Mutations in a nanobody designed against bacterial acyl carrier protein

The starting design is a 121-residue nanobody set against an acidic, largely helical face of its target, a bacterial acyl carrier protein. All structures and binding outcomes here come from prediction, not measurement.

Target: MSTFDKVKEVIVDKLGVEEDKIETSSSFVDDLGADSLDTVELIMQLEEEFGIEIPDESAEKMTTVQQAVDYIEENQ

Starting nanobody: QVQLQESGGGLVQPGGSLRLSCAASGRIPSDELMSWFRQAPGKEREFVAVATSRRDRRFYADSVQGRFTVSRDDAKNTVYLQMNSLKPEDTAVYYCAIGDFRESLRDYEYWGQGTQVTVSA

Predicted structure:
Amino acid sequence: MSTFDKVKEVIVDKLGVEEDKIETSSSFVDDLGADSLDTVELIMQLEEEFGIEIPDESAEKMTTVQQAVDYIEENQ
Amino acid sequence: QVQLQESGGGLVQPGGSLRLSCAASGRIPSDELMSWFRQAPGKEREFVAVATSRRDRRFYADSVQGRFTVSRDDAKNTVYLQMNSLKPEDTAVYYCAIGDFRESLRDYEYWGQGTQVTVSA
């Protein structure tokens, strides 16, 4: 599976949004309805799924799906 | 089954400190999330802090960032919440919960009974 496909699975699992509403340009908060707890859960599950570390300052910059995918691909 | 027991709550004046403990027993995987939540009267339960076993990461709600510290002692299966600079709005029943990354923090099946923290002049 692609990085995007794996990230999308995490988003569906944590936010409960329909898969077809998730695009690379989607904002977690504005488009997908994530709140602060949702964001914490997303970050933690991404770290586990990909075996990476996401520092708080990097997590703050990850406002869209594409930004999360880019970070993961750069840090694997 | 996981069993959870919170302790350490009490009455404290604003600006004071408390340290909460949550002891877990039963079959606990070493890669669990150990979390603290709180619920004030008439409010929904809210996230406070989480300590991960993997990579020893810690996350906090904005309202407690810089004042609360979560830590864990894996040998005792215990998570702690050090609460400093306490404010009246921190008054709540504090609960701990244990789960893994694949579960929502809101959907944990196992919660403790809670420990009351009251911050009052």

Numbering is sequential along each chain. Nanobody L33, F47, T52, F59 and L105 cover a hydrophobic strip formed by target L37, V40, I43 and M44. At one end, CDR2 arginines meet target E47, E48 and D56; at the other, R106 of CDR3 pairs with target D35 and D38. Each mutant is compared with the parent sequence, the best design so far. Residues not marked as the target's belong to the nanobody.

1. F101L alters a CDR3 residue that packs against target Q45 and E48 and hydrogen-bonds through its backbone to target K14. Following this mutation, predicted binding is essentially unchanged. Leucine keeps these contacts and adds target M44, suggesting that a ring is not required. The parent stays.

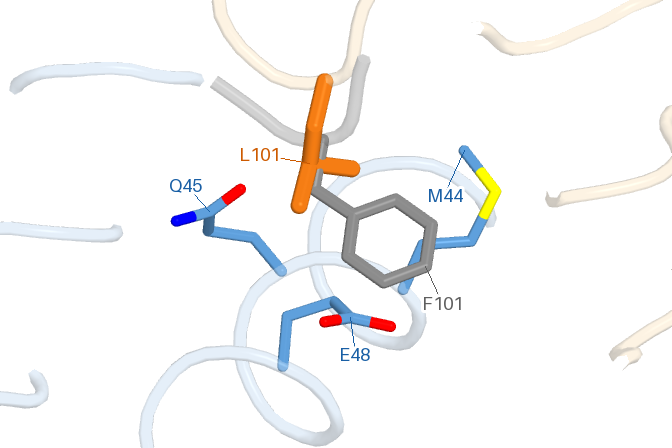
F101L beside target M44, Q45 and E48, with the old side chain gray, the new one orange and target residues blue. Dashes in these pictures mark polar contacts in a single prediction; some don't hold up in repeat predictions, and the text doesn't count them.

2. R57Y+F101Y varies the same position together with R57 of CDR2, which forms salt bridges with target E47 and D56, lies against target E53 and hydrogen-bonds to the target I54 backbone. Predicted affinity is lower than the parent's. No reliable pose emerges, so neither tyrosine can be singled out, and both are dropped.

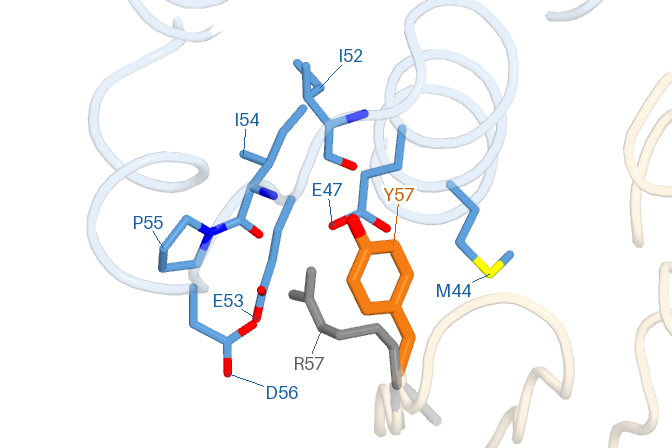
R57Y, laid onto the parent's pose, near target E47, E53, I54 and D56.

3. T52L enlarges a CDR2 residue resting on target M44. The mutation leaves predicted binding about as it was. Leucine still meets that methionine, L105 joins it, and R55 gains hydrogen bonds to the target backbone at E47 and I52. The extra bulk seems tolerated, but is not retained.

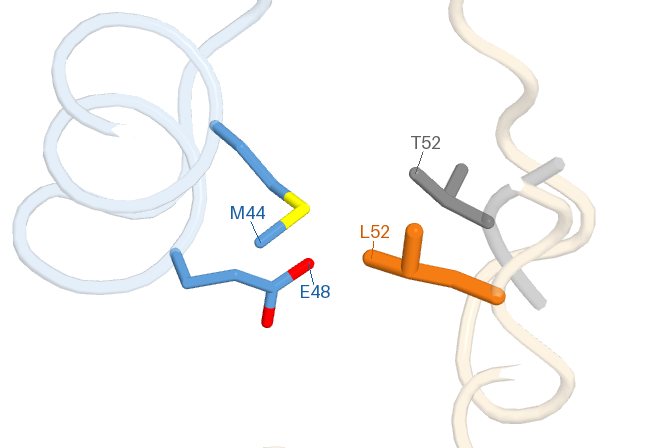
T52L beside target M44 and E48.

4. R57P replaces the arginine that bridges target E47 and D56. The complex is predicted to bind less tightly than the parent's, and its pose is uncertain. Proline can neither pair with acids nor reach far across the surface, and may distort the loop. R57 stays.

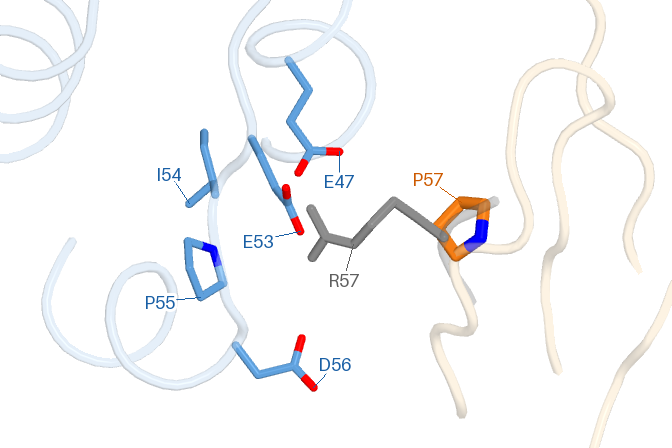
R57P, laid onto the parent's pose, near target E47, E53 and D56.

5. R54K+F59G changes two CDR2 residues: R54 pairs with target E48, and F59 covers target V40, I43 and M44. If we introduce both, predicted binding tightens. The pose shifts, leaving K54 without a stable partner and G59 just grazing target S36. L33 now reaches target E41, F47 meets target S36, and V50 meets target L37. Removing the ring may let the nanobody settle differently, although the mutations are not tested separately. This becomes the parent sequence.

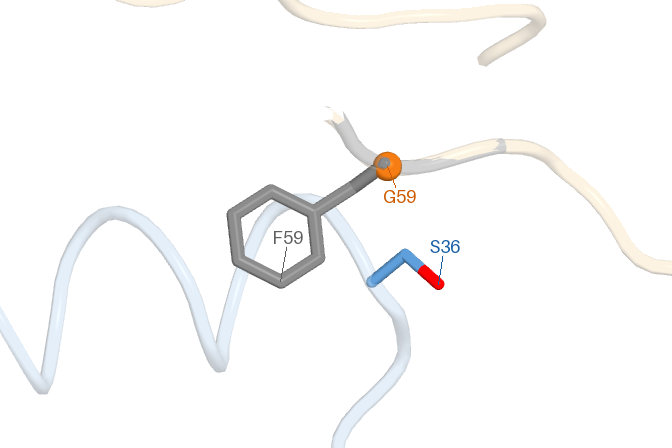
F59G near target S36, with the old nanobody laid onto the new pose.

6. D31K+R102S alters D31 of CDR1, which brushes target M44, and R102 of CDR3, which now forms a salt bridge with target E48. Following these mutations, modelled binding is impaired. K31 finds no lasting partner, S102 only skims target Q45, and framework F37 and F47 lose contact with target L37 and S36, respectively. The missing salt bridge is a plausible cause. Neither mutation is kept.

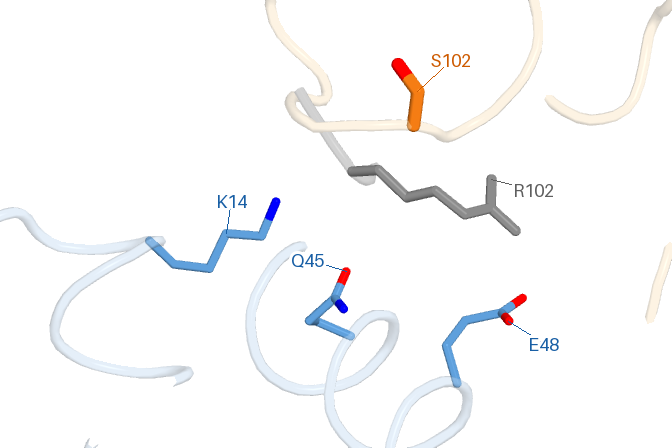
R102S near target K14, Q45 and E48.

7. R55E+G59L reverses the charge of CDR2 residue R55, paired with target E47 and E53, and adds a side chain near target S36. Predicted affinity is far lower, with no dependable pose. Glutamate would probably repel the target acids, and leucine may refill space that the shifted pose needs. The parent stands.

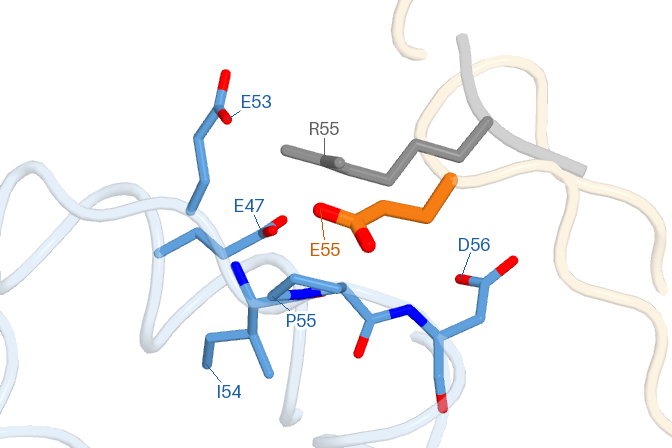
R55E, laid onto the parent's pose, near target E47, E53 and D56.

8. R102Y+S104A replaces the partner of target E48 and a CDR3 serine in light contact with target K14 and E41. The pair reduces predicted binding and is discarded. The pose is unresolved, but a second setback on removing R102 suggests that its charge helps.

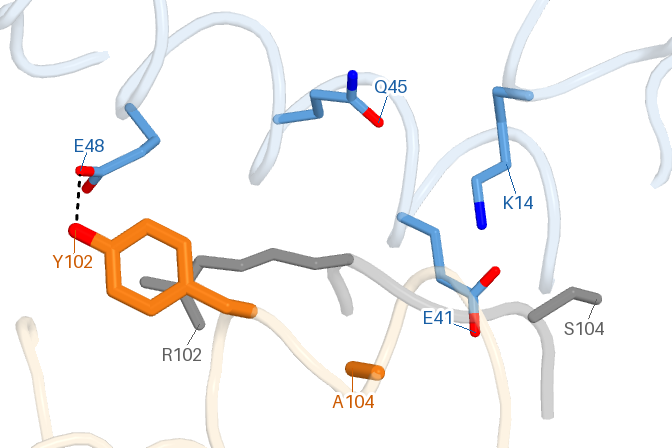
R102Y+S104A near target K14, E41, Q45 and E48.

9. F101W enlarges the ring lying on target M44, Q45 and E48. This complex is expected to bind less tightly than the parent's. Tryptophan keeps the same partners, including the backbone bond to target K14, so the contacts do not explain the loss. F101 stays.

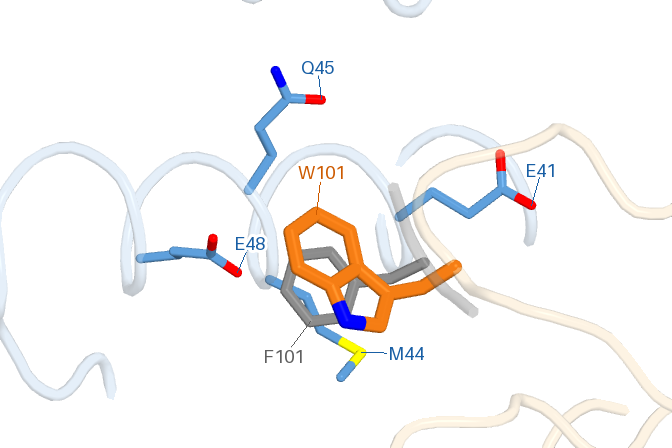
F101W beside target E41, M44, Q45 and E48.

10. L105R puts a charge on a CDR3 residue that rests against target L37 and bonds through its backbone to target E41. With this mutation, we see tighter predicted binding. R105 still lies on target L37 and takes over from R106 the salt bridges to target D35 and D38, while F101 and Y108 gain contacts with target E41. Arginine probably fits because its aliphatic stem covers the leucine as its tip reaches the acids. The mutant becomes the parent.

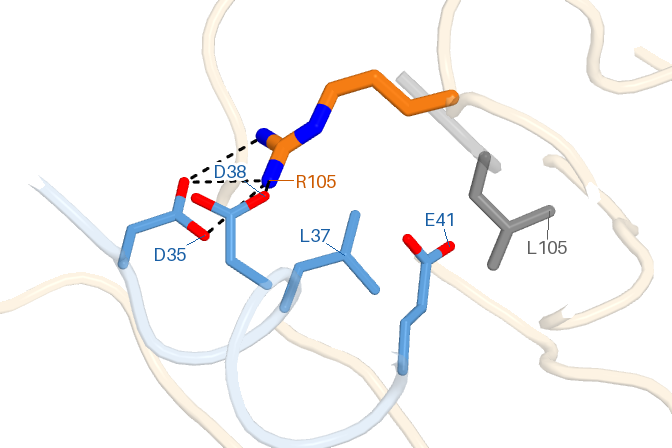
L105R among target D35, L37, D38 and E41.

11. R55H+R57Y replaces two CDR2 arginines, R55 paired with target E47 and E53, and R57 with target E47 and D56. Following these mutations, computed binding improves. H55 hydrogen-bonds to target E47 and E53 and packs along target E53, I54 and P55. Y57 keeps the bond to the target I54 backbone and spreads over target V40, I43, M44, D56 and A59, including surface once covered by F59. K54 gains a salt bridge to target E53. Mutant 2 also carried R57Y, but with F59 present and a different companion mutation, so context probably matters. Both mutations enter the parent sequence.

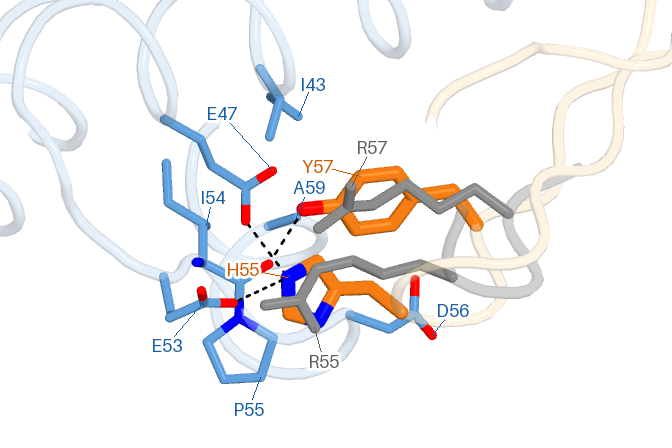
R55H+R57Y among target I43, E47, E53, I54, P55, D56 and A59.

12. L33V+K54R shortens the CDR1 residue covering target V40 and M44 and replaces the lysine paired with target E53. Predicted affinity is far below the parent's. V33 makes only glancing contacts, and R54 turns to target M44 and E47. H55 loses its bond to target E53, and Y57 loses target M44 and A59, suggesting that CDR2 is unsettled. The pair is dropped.

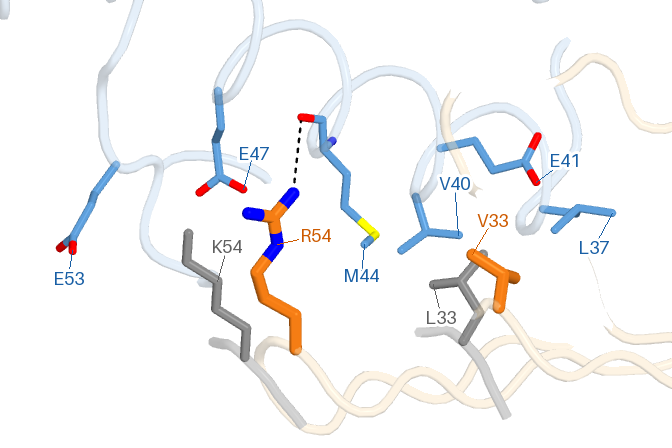
L33V+K54R near target V40, M44, E47 and E53.

13. K54R+R58V again replaces the partner of target E53, along with a CDR2 arginine that has no regular target contact. The pair sharply reduces predicted binding and is set aside. V58 is likewise unengaged. R54 switches to target E47, H55 trades target E53 for D56, and Y57 loses the same packing as before. Arginine's longer reach may disturb this arrangement.

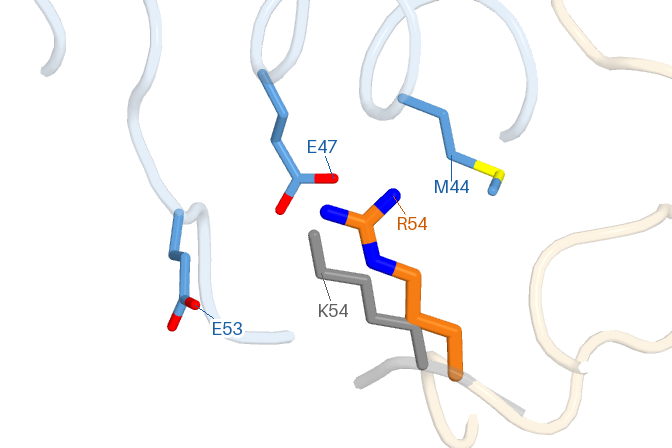
K54R near target M44, E47 and E53.

14. H55R+R105F changes the histidine bonded to target E47 and E53 and the arginine bridging target D35 and D38. The complex is predicted to bind far less tightly. R55 pairs with target E47, but K54 loses target E53. F105 cannot form salt bridges and scarcely meets target L37. Either end of the interface could be responsible, and the parent stays.

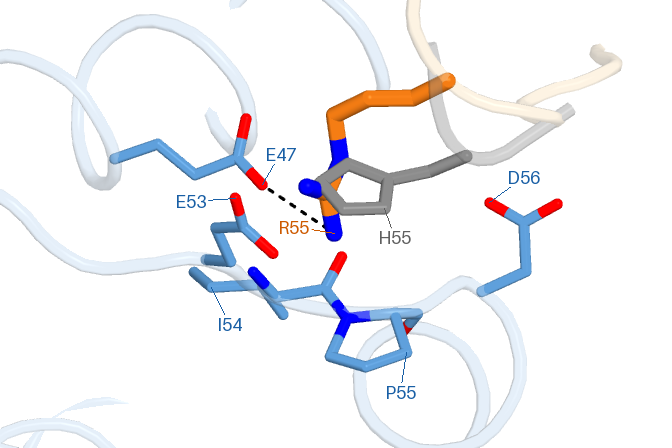
H55R near target E47, E53, I54, P55 and D56.

15. K54R+R106Y combines replacement of the lysine at target E53 with a change to R106, which no longer holds any target residue. If we introduce both, predicted binding loosens. Y106 is also unengaged, R54 merely brushes target M44 and E47, and H55 again lets go of target E53. The CDR2 change looks the likelier cause, but neither is kept.

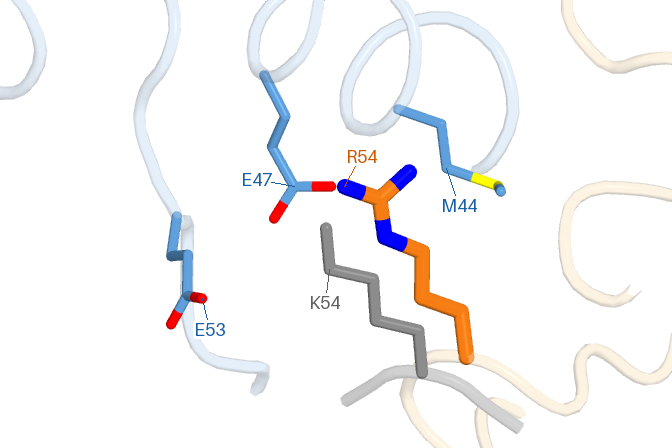
K54R beside target M44, E47 and E53.

16. E109Q neutralizes a CDR3 residue with no consistent target contact. Following this mutation, modelled binding is about the same. Glutamine also stays clear of the target, so charge here seems to matter little. The parent is unchanged.

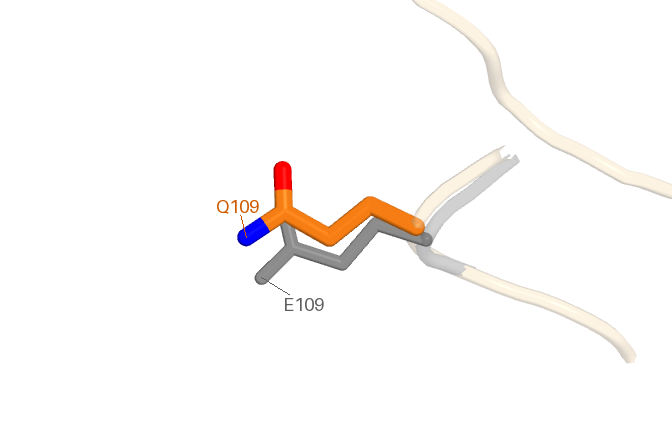
E109Q, with no target residue close enough to be drawn.

17. K54R+D100H alters the partner of target E53 and a CDR3 aspartate that makes no persistent contact. Predicted affinity is much lower. H100 grazes target E41, R54 moves to target E47, and the links from H55 to target E53 and from R102 to target E48 suffer. The recurring CDR2 pattern implicates K54R without clearing D100H. Both are discarded.

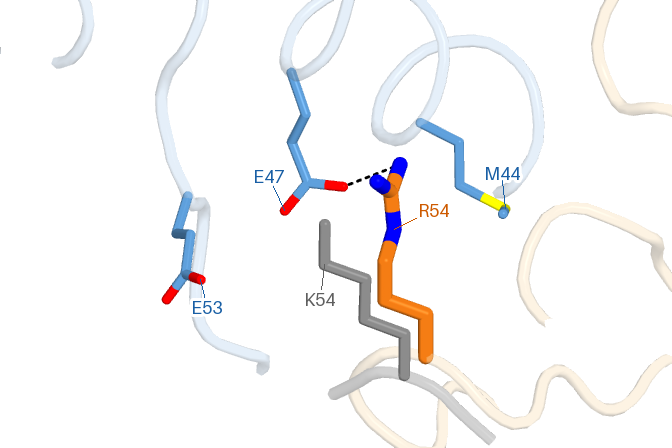
K54R with target M44, E47 and E53.

18. L33V+D100H changes the leucine on target V40 and M44 and the same unengaged aspartate. The pair greatly reduces predicted binding. V33 gives up target V40 for E41, and H100 only brushes target E41. R102 shifts toward target Q45 and E49, and H55 loses its bond to target E53. Valine may be too short to seat the loops in the same way. The parent stands.

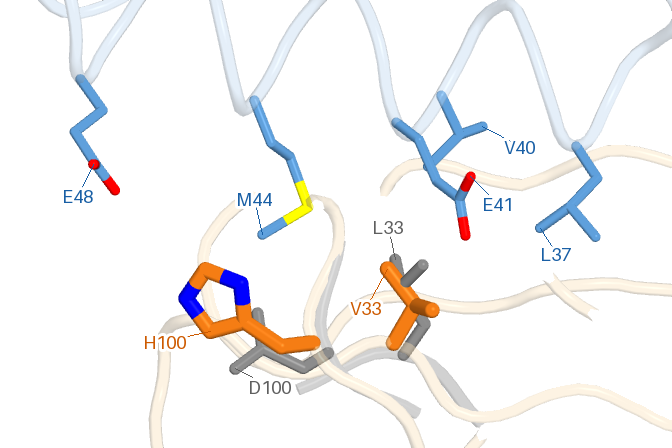
L33V+D100H near target V40, E41, M44 and E48.

19. L33V+R58V shortens that leucine again and replaces the unengaged CDR2 arginine. The complex is expected to bind much less tightly. V33 only skims target L37, E41 and M44, and V58 finds no partner. K54 and H55 both lose their bonds to target E53, so weaker central packing may spread to the edge, although R58V could contribute. Neither is kept.

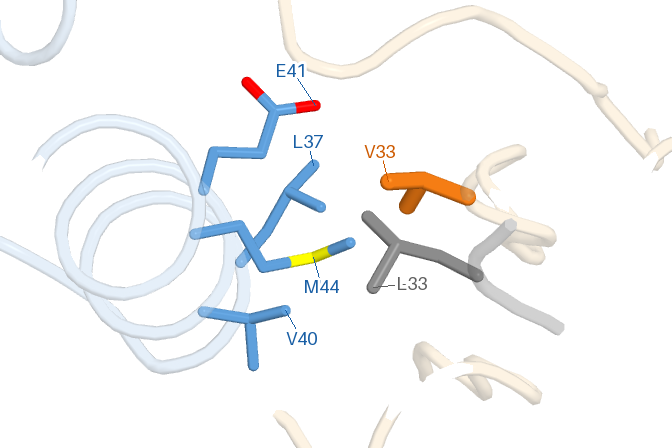
L33V near target L37, V40, E41 and M44.

The best design is mutant 11, carrying R54K+R55H+R57Y+F59G+L105R. Its predicted binding is far better than the starting design's, with moderate confidence in the modelled interface.

Final nanobody: QVQLQESGGGLVQPGGSLRLSCAASGRIPSDELMSWFRQAPGKEREFVAVATSKHDYRGYADSVQGRFTVSRDDAKNTVYLQMNSLKPEDTAVYYCAIGDFRESRRDYEYWGQGTQVTVSA

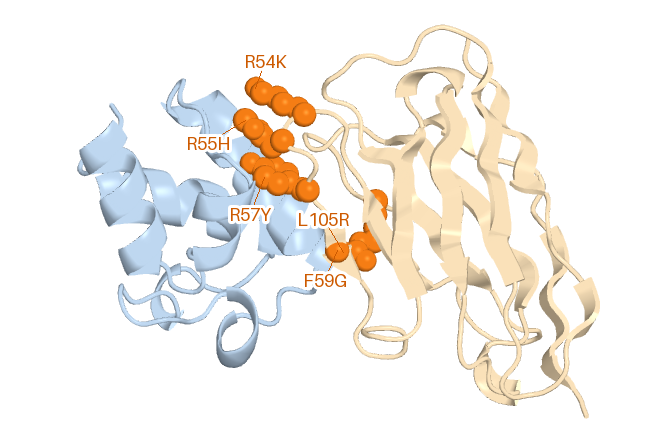
The final complex, with the target pale blue, the nanobody pale orange and side chains that differ from the start as orange spheres.

The predictions favor a hydrophobic center bordered by partners for the target's acids. Target L37 is covered by nanobody F37, F47, V50 and Y108, while the target's V40, I43 and M44 patch takes leucine at 33 and tyrosine at 57, in a design with only glycine at 59. Position 101 suits phenylalanine, and leucine did as well in the starting design. At the edges, the models favor arginine at 105 for target D35 and D38, arginine at 102 for target E48, and lysine at 54 with histidine at 55 around target E53.

They disfavor proline at 57 and tryptophan at 101. On the evidence of paired mutations only, they also argue against valine at 33, a return to arginine at 54, an acid at 55, and loss of the charge at 102 or 105. Even on this acidic target, the placement of a positive charge appears to matter more than how many there are.